# Designing a minibinder against a bacterial YlxP-like protein

Target, a bacterial YlxP-like protein: MPVGLIEITMRLFGVKSLKEKRSLVRPILAKLRHDFNCAVIESDAQDSHDVFVLSAVTINTSSIEMGITLDNIFKTVEHESSLPCDVTRREIFS

Starting minibinder: DEDEDEDEDEDEDEDGEALAKARIRRFAAEAKEIVKRIAGKKDYERIMRILAPLFESIAERMLKKA

Predicted structure:
């Protein structure tokens, strides 16, 4: 039963405050928790309004399905934010 | 009269170490609940052994910056 970790780094163009950052990213985290049954956290850059870094952990029954799930997590974040996102860490532990 | 309107600034002080620890605890609790829901008891221990270093790595990063 594999464990998946994905870290996504988002550049927050046009965001001028931490309050504005929170309003943008809170709905994204909630959607990930709901749609993917995953644990998510802002795992770095908490004091920056220029960057948002999230980490998501999920569990699956196969490594192939885990790869698809992590890819779909990234696509969901990218779609919901409409901001530049990069995968900065991606690991599947079996 | 106007001196009492900046209570919102206290959130920035709580964004430090205490808030980071609370967020890490919540994250670990969320992951634990997912594992309990999906895995049997035997797989739970194995999966938590994998997750523990991940939680620690994330916590170290967050607490050093808090």
């Amino acid at each position: 039963m594999p464990v998946g970790l994905i870290e996504i780094t988002m550049r927050l163009f046009g965001v001028k405050s931490l309050k504005e950052k929170r309003s943008l990213v809170r709905p994204i985290l909630a959607k990930l928790r709901h749609d993917f049954n995953c644990a998510v956290i802002e795992s770095d850059a908490q004091d920056s309004h220029d960057v948002f870094v999230l980490s998501a952990v999920t569990i699956n029954t196969s490594s192939i399905e885990m790869g698809i799930t992590l890819d779909n997590i990234f696509k969901t974040v990218e779609h919901e934010s409409s901001l530049p996102c990069d995968v900065t860490r991606r690991e599947i532990f079996s | 009269d106007e001196d009492e309107d900046e209570d919102e600034d206290e959130d920035e002080d709580e964004d430090g170490e205490a808030l980071a620890k609370a967020r890490i605890r919540r994250f670990a609790a969320e992951a634990k609940e997912i594992v309990k829901r999906i895995a049997g008891k035997k797989d739970y221990e194995r999966i938590m052994r994998i997750l523990a270093p991940l939680f620690e790595s994330i916590a170290e990063r967050m607490l050093k910056k808090a």

All structures and effects on binding here are presumably reasonable estimates from modelling, and none has been measured.

## Along the target's strands

How does the binder mutant p.Arg23Met + p.Phe27Ser + p.Lys65Asn compare with the starting baseline?

Prediction: Predicted binding is far weaker, and the mutant cannot be placed reliably. Binder Phe27 originally rests on target Ala39, Val40, Ile41 and Val57, a hydrophobic patch that small, polar serine would cover poorly. That may outweigh removing Arg23's positive charge from beside target Arg22, or Lys65's marginal contacts, but the effects cannot be separated.

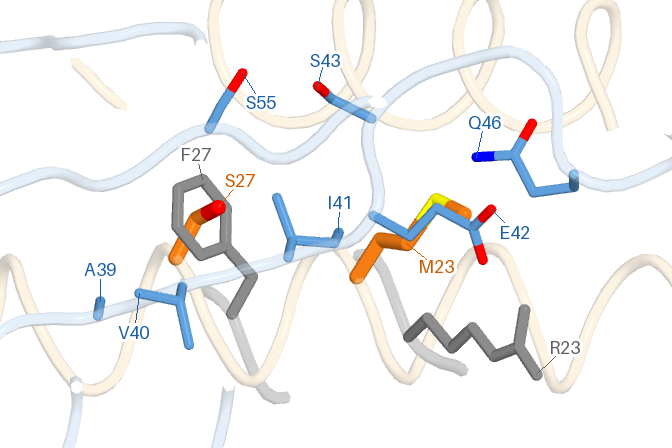
Binder p.Phe27Ser + p.Arg23Met overlaid on the baseline pose near target Ala39 to Ser43, with old side chains gray, new ones orange and target residues blue. Throughout, dashed lines are the polar contacts of just the one model drawn; the text goes by what most predictions agree on, which may be fewer bonds.

What follows from p.Arg61Thr + p.Met62Ser + p.Lys65Arg?

Prediction: Predicted affinity decreases. Thr61 still meets target Asp44 but lacks Arg61's salt bridge to target Glu7. Ser62 gives up methionine's contact with target Ile41 while gaining hydrogen bonds to target Ser43 and Gln46, and position 65 remains peripheral. The lost charge pair is a plausible cause.

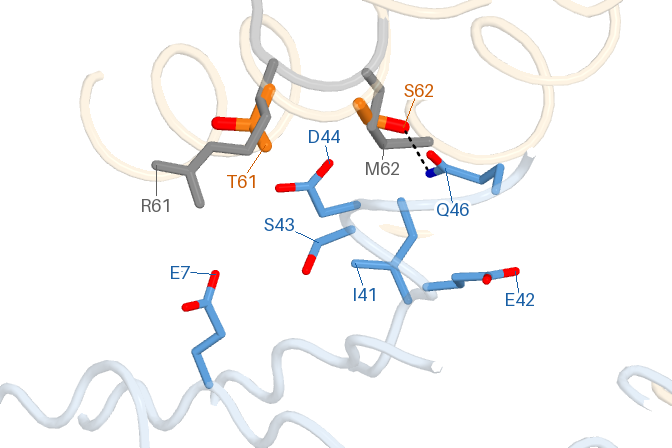
Binder p.Met62Ser + p.Arg61Thr with target Glu7, Ile41, Ser43, Asp44 and Gln46.

What does p.Phe27Asp do on its own?

Prediction: It is predicted to impair binding severely, leaving the binding arrangement uncertain. Aspartate is short and charged, so it probably cannot shed its water to take the ring's place against target Ile41 and Val57.

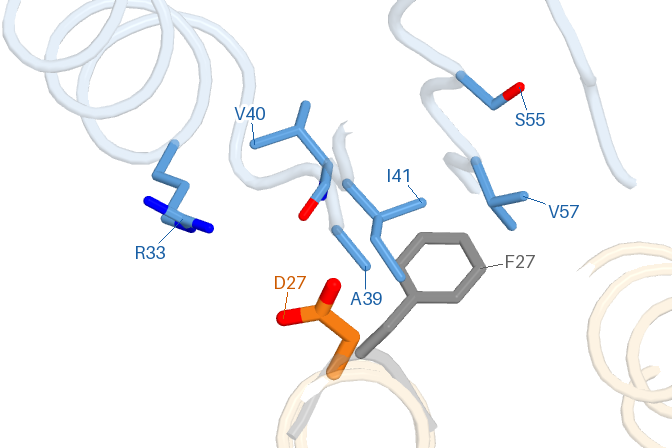
Binder p.Phe27Asp overlaid on the baseline pose by target Ala39, Val40, Ile41 and Val57.

How does p.Ile24Arg + p.Ala31Glu fare?

Prediction: Predicted binding is much weaker, with no dependable model of the complex. In the baseline, binder Ile24 only grazes target Ile41, and binder Ala31 target Ala39. Such light contacts explain little, although new charges beside a nonpolar patch could be costly.

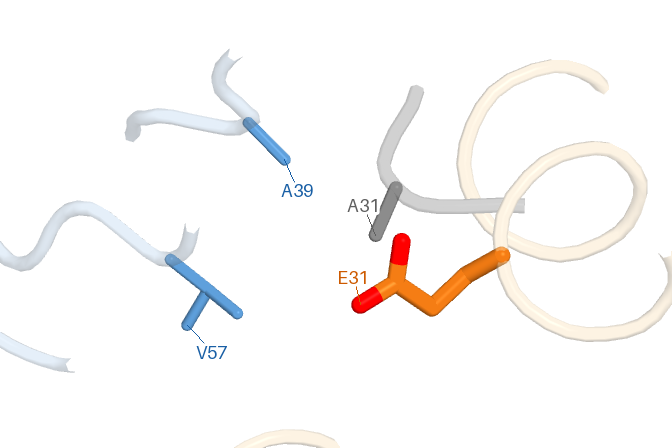
Binder p.Ala31Glu beside target Ala39 and Val57.

What is the effect of p.Phe27Leu?

Prediction: Predicted affinity decreases sharply, and the binder's placement becomes unreliable. Leucine is nonpolar, so hydrophobicity alone appears insufficient. The patch from target Ala39 to Ile41, with Val57, may need the reach and flat face of phenylalanine.

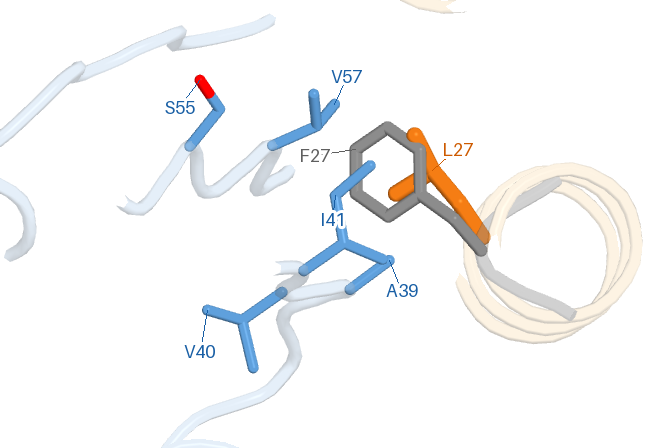
Binder p.Phe27Leu with target Ala39, Val40, Ile41, Ser55 and Val57.

## The target's N-terminus and neighboring strands

Where does p.Ile24Arg + p.Ala31Ile + p.Ile47Tyr stand against the baseline?

Prediction: Predicted binding is about the same, and the baseline stays. Tyr47 retains isoleucine's contacts with target Met1, Val3 and Ile59, adding a hydrogen bond to the backbone of target Asn60. Binder positions 24 and 31 remain marginal contacts. Since Arg24 is tolerated here, Glu31 becomes the likelier culprit in the earlier pair.

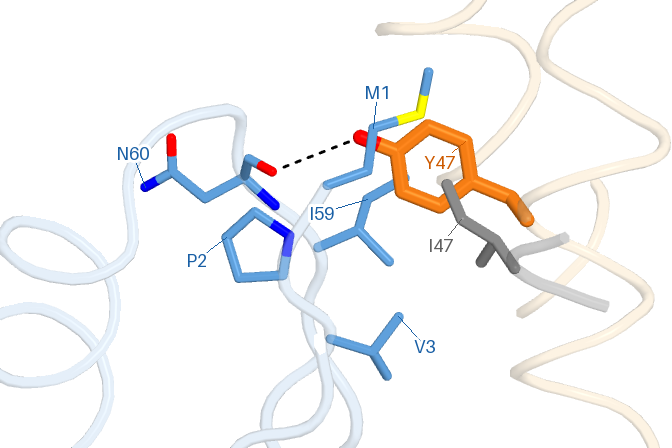
Binder p.Ile47Tyr with target Met1, Val3, Ile59 and Asn60.

What happens with p.Phe27Lys?

Prediction: This edit is predicted to impair binding greatly, and no trustworthy arrangement emerges. Lysine is long, but its flexible chain and charged tip presumably substitute poorly for a ring lying on target Ile41 and Val57.

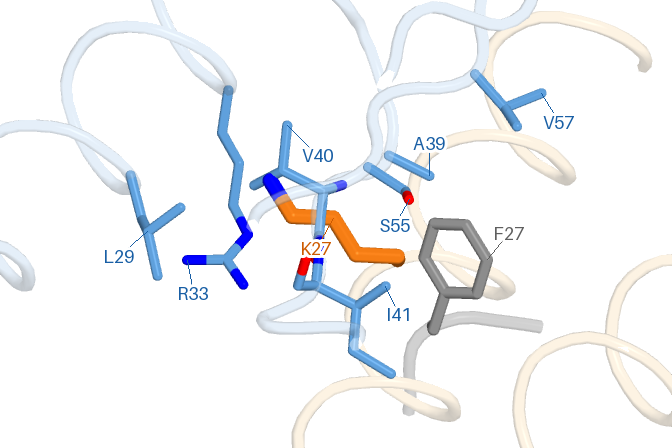
Binder p.Phe27Lys overlaid on the baseline pose near target Arg33, Ala39, Ile41 and Val57.

How does p.Arg37Asp + p.Ile38Ser + p.Lys65Tyr compare?

Prediction: Predicted affinity decreases steeply, and the mutant's position is uncertain. Baseline Arg37 hydrogen-bonds to target Asn37, while Ile38 lies against target Met1. Shorter, polar replacements could undo both interactions, though a contribution from bulky Tyr65 cannot be excluded.

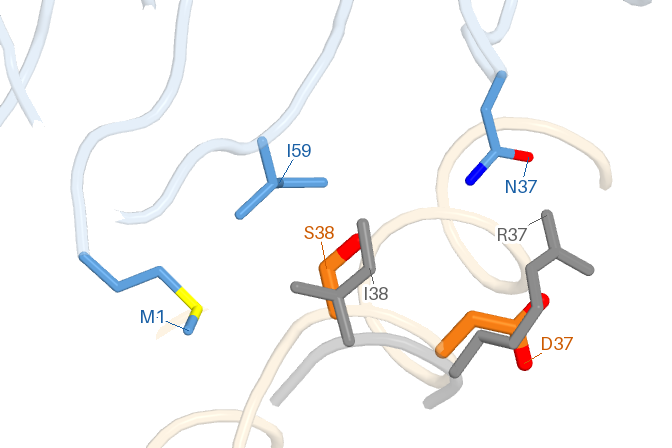
Binder p.Ile38Ser + p.Arg37Asp overlaid on the baseline pose by target Met1, Asn37 and Ile59.

What comes of p.Arg23Ile + p.Ala31Leu?

Prediction: Predicted binding is weaker, again without a reliable placement. Removing binder Arg23 should ease repulsion from target Arg22, so that contact does not explain the result. Leu31 might crowd target Ala39, but the earlier tolerance of Ile31 argues against size alone.

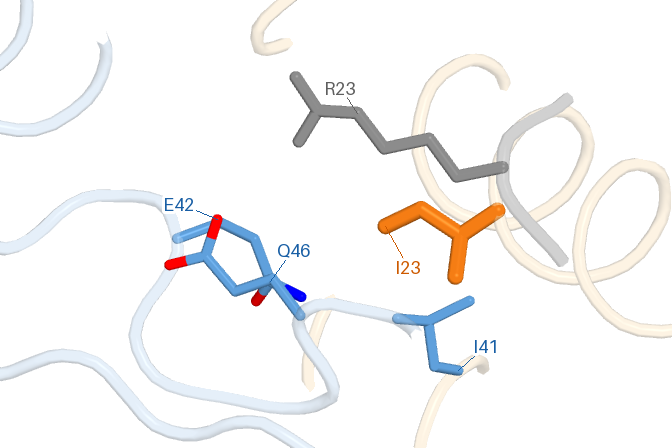
Binder p.Arg23Ile near target Ile41, Glu42 and Gln46.

What does p.Ile47Trp + p.Ile50Val do?

Prediction: The pair is predicted to impair binding. Trp47 keeps target Met1 and Val3 and reaches Pro2, but loses Ile59. Shorter Val50 keeps target Phe93 and loses Val3. The hydrophobic fit may be poorer, despite new contacts from binder Ile38 to target Ile59 and a salt bridge from binder Glu10 to target Arg22.

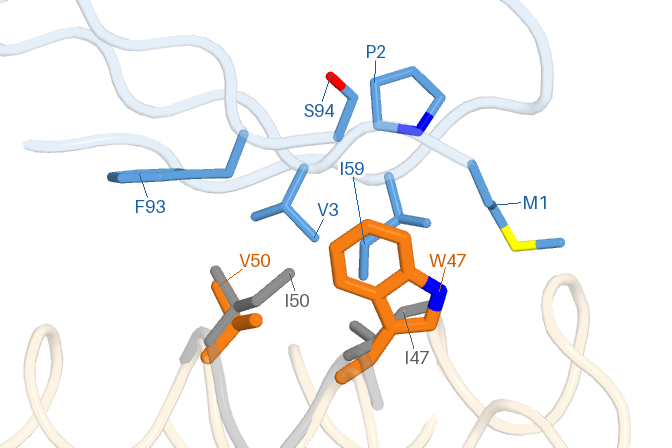
Binder p.Ile47Trp + p.Ile50Val with target Met1, Pro2, Val3, Ile59 and Phe93.

## The target's Asp44 loop and the adjoining sheet

How does p.Arg61Tyr affect the complex?

Prediction: Predicted binding is far weaker, and the model settles on no convincing arrangement. Tyrosine cannot reproduce arginine's salt bridge with target Glu7 beside Asp44. Together with the Thr61 mutant, this suggests that the acidic site favors a positive partner.

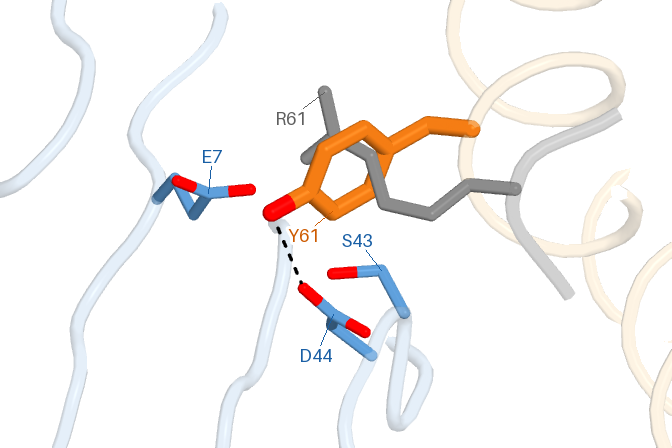
Binder p.Arg61Tyr with target Glu7, Ser43 and Asp44.

What is expected of p.Ile34Ala + p.Ile47Val + p.Lys65Ser?

Prediction: Predicted affinity increases, and this mutant becomes the baseline. Ala34 gives up target Ala39 and Ile59, stays against Asn37 and Cys38, and gains a backbone hydrogen bond to Asn37. Val47 keeps target Met1 and Val3, while binder Ile38 now meets target Ile59 and Asn60.

Ser65 trades lysine's glancing contacts for a hydrogen bond to target Gln46. Smaller side chains may let the helices sit closer, though no single edit can be credited.

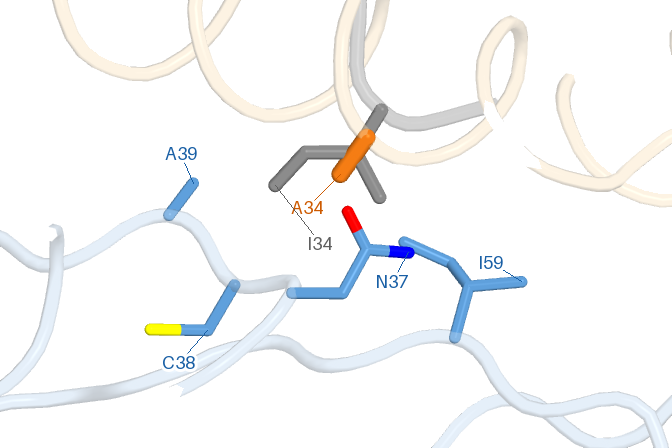
Binder p.Ile34Ala with target Asn37, Cys38, Ala39 and Ile59.

What does p.Met62Ala do to this baseline?

Prediction: It is predicted to improve binding and is carried forward. Alanine loses target Ile41 but stays against Ser43, and its backbone hydrogen-bonds to the backbone of Ser43 and to Gln46. Binder Arg23 also gains target Ile41 and Gln46, and binder Ile58 gains target Ser55.

Methionine's bulk may have held the helix away. Ser62 made similar bonds, which suggests that its companion edits caused that mutant's predicted decline.

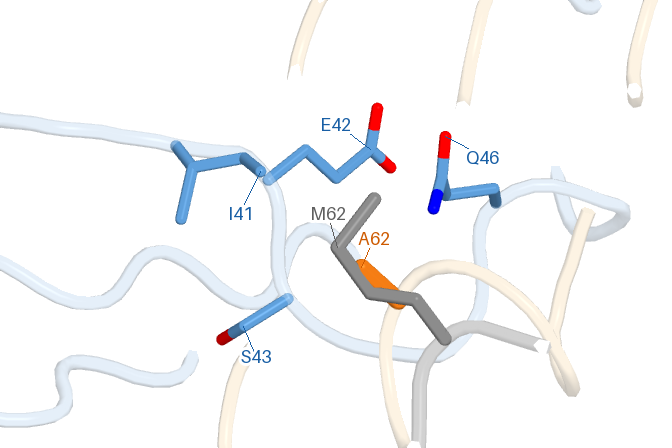
Binder p.Met62Ala with target Ile41, Glu42, Ser43 and Gln46.

How does p.Leu54Ile + p.Phe55Leu fare?

Prediction: Predicted binding is stronger, making this the new baseline. Ile54 rests on target Phe93 as leucine did, and Leu55 brushes target Val57, whereas Phe55 had no consistent partner. Other contacts disappear, including binder Leu51 with target Val3 and binder Arg23 with target Ile41. The contacts do not explain the gain; better packing within the binder is one possibility.

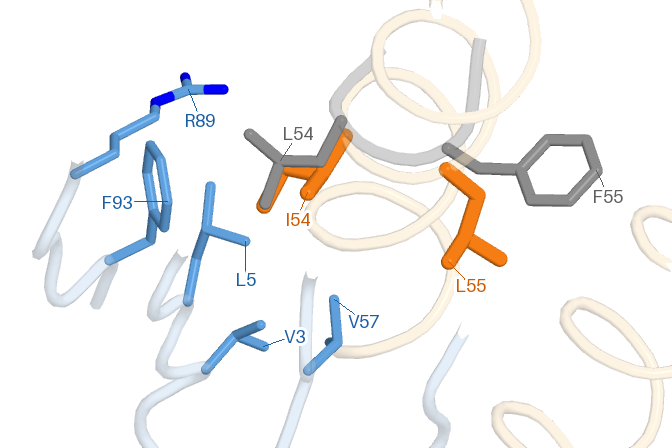
Binder p.Leu54Ile + p.Phe55Leu near target Val3, Leu5, Val57 and Phe93.

## Around the binder's Phe27 helix and the target's Met1

What results from p.Phe27Arg + p.Arg46Tyr?

Prediction: Predicted affinity decreases greatly, with the binder's location in doubt. Binder Arg46 only skims target Met1, whereas Phe27 covers the hydrophobic patch. Tyr46 is not tested alone, but the other substitutions at 27 point to the missing ring as the likely cause.

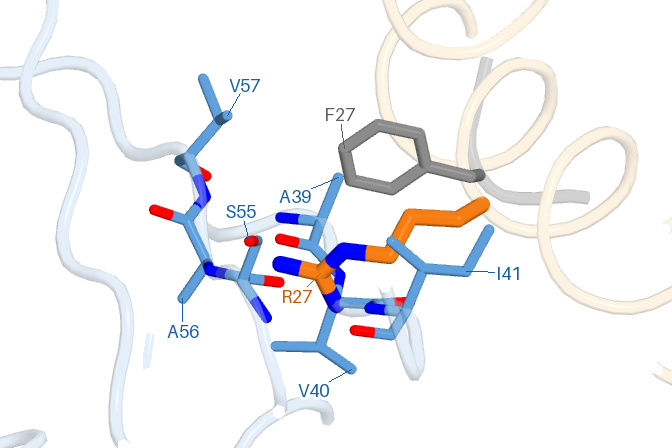
Binder p.Phe27Arg overlaid on the baseline pose near target Ala39, Val40, Ile41 and Val57.

What about p.Glu30Gln?

Prediction: Predicted binding is essentially unchanged, so Glu30 stays. Glutamine replaces the salt bridge to target Arg33 with a hydrogen bond and still lies against Arg33 and Ala39. The bond to target Val40's backbone is lost, as is binder Arg26's packing on Arg33. A neutral polar partner apparently suffices here.

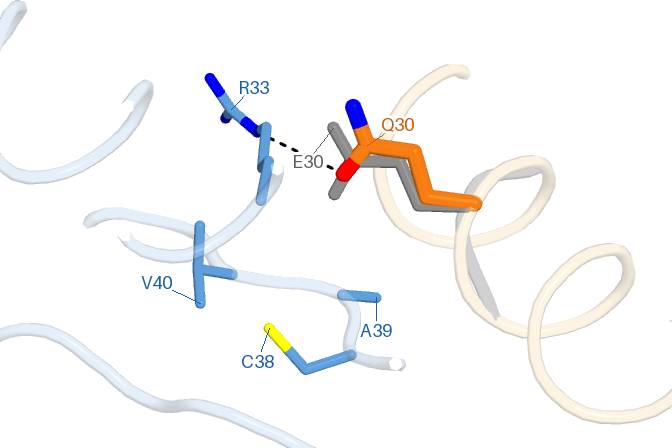
Binder p.Glu30Gln with target Arg33, Cys38, Ala39 and Val40.

How does p.Asp43Asn compare?

Prediction: Predicted affinity holds about level, and the edit is not retained. Binder Asp43 leans on target Met1, while the similarly sized asparagine touches it only lightly. Neither that contact nor the charge seems decisive.

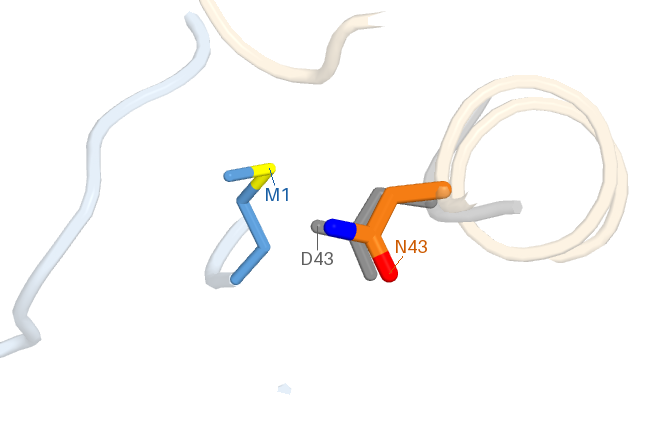
Binder p.Asp43Asn beside target Met1.

What is the effect of p.Lys32Arg?

Prediction: Predicted binding stays much the same, and the baseline stands. Neither side chain has a persistent target partner, and the positive charge is conserved. A new contact between binder Leu51 and target Val57 brings no clear benefit.

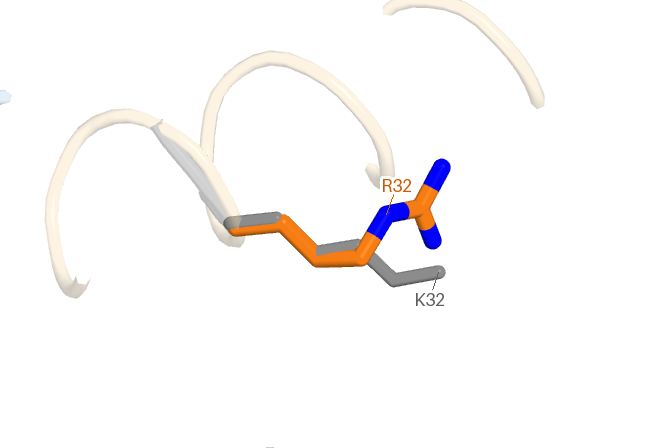
Binder p.Lys32Arg, with no target residue close enough to draw.

## What this target wants from a binder

The best design carries p.Ile34Ala + p.Ile47Val + p.Leu54Ile + p.Phe55Leu + p.Met62Ala + p.Lys65Ser. Its predicted binding is far stronger than that of the starting design, and its interface is modelled with confidence.

Its sequence: DEDEDEDEDEDEDEDGEALAKARIRRFAAEAKEAVKRIAGKKDYERVMRILAPILESIAERALKSA

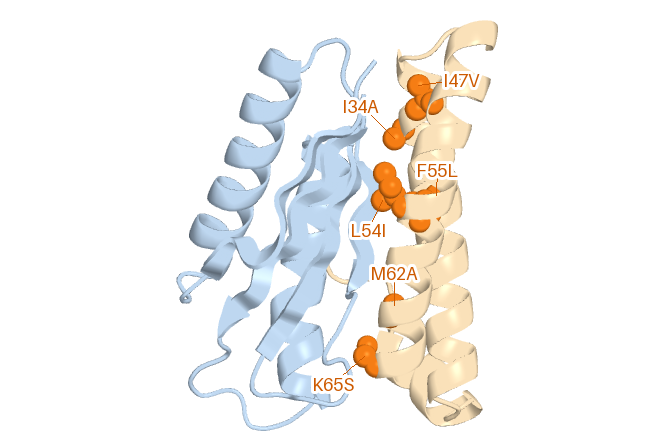
The whole final complex, with the target pale blue, the binder pale orange and side chains that differ from the start as orange spheres.

The predictions most clearly favor two binder anchors: Phe27 on the hydrophobic patch of target Ala39, Val40, Ile41 and Val57, and Arg61 between target Glu7 and Asp44. They also favor a small residue at binder position 62, whose backbone can then bond to target Ser43 and Gln46. Ala34 beside target Asn37 and Ser65 beside target Gln46 fit the same pattern, although their support comes from a combined mutant.

Around these, the favored design uses aliphatic side chains at binder positions 35, 38, 47, 50 and 54 to cover target Met1, Val3, Ile59 and Phe93, with Leu55 alongside. It keeps binder Arg37 as a hydrogen-bond partner for target Asn37. Binder position 30 accepts glutamate or glutamine against target Arg33, and positions 32 and 43 tolerate conservative edits.

The predictions argue against replacing Phe27, even with leucine, and against removing the positive charge at 61. With less certainty, because the edits come in groups, they disfavor glutamate at 31, short polar residues at 37 and 38, isoleucine at 23 with leucine at 31, and tryptophan at 47 with valine at 50.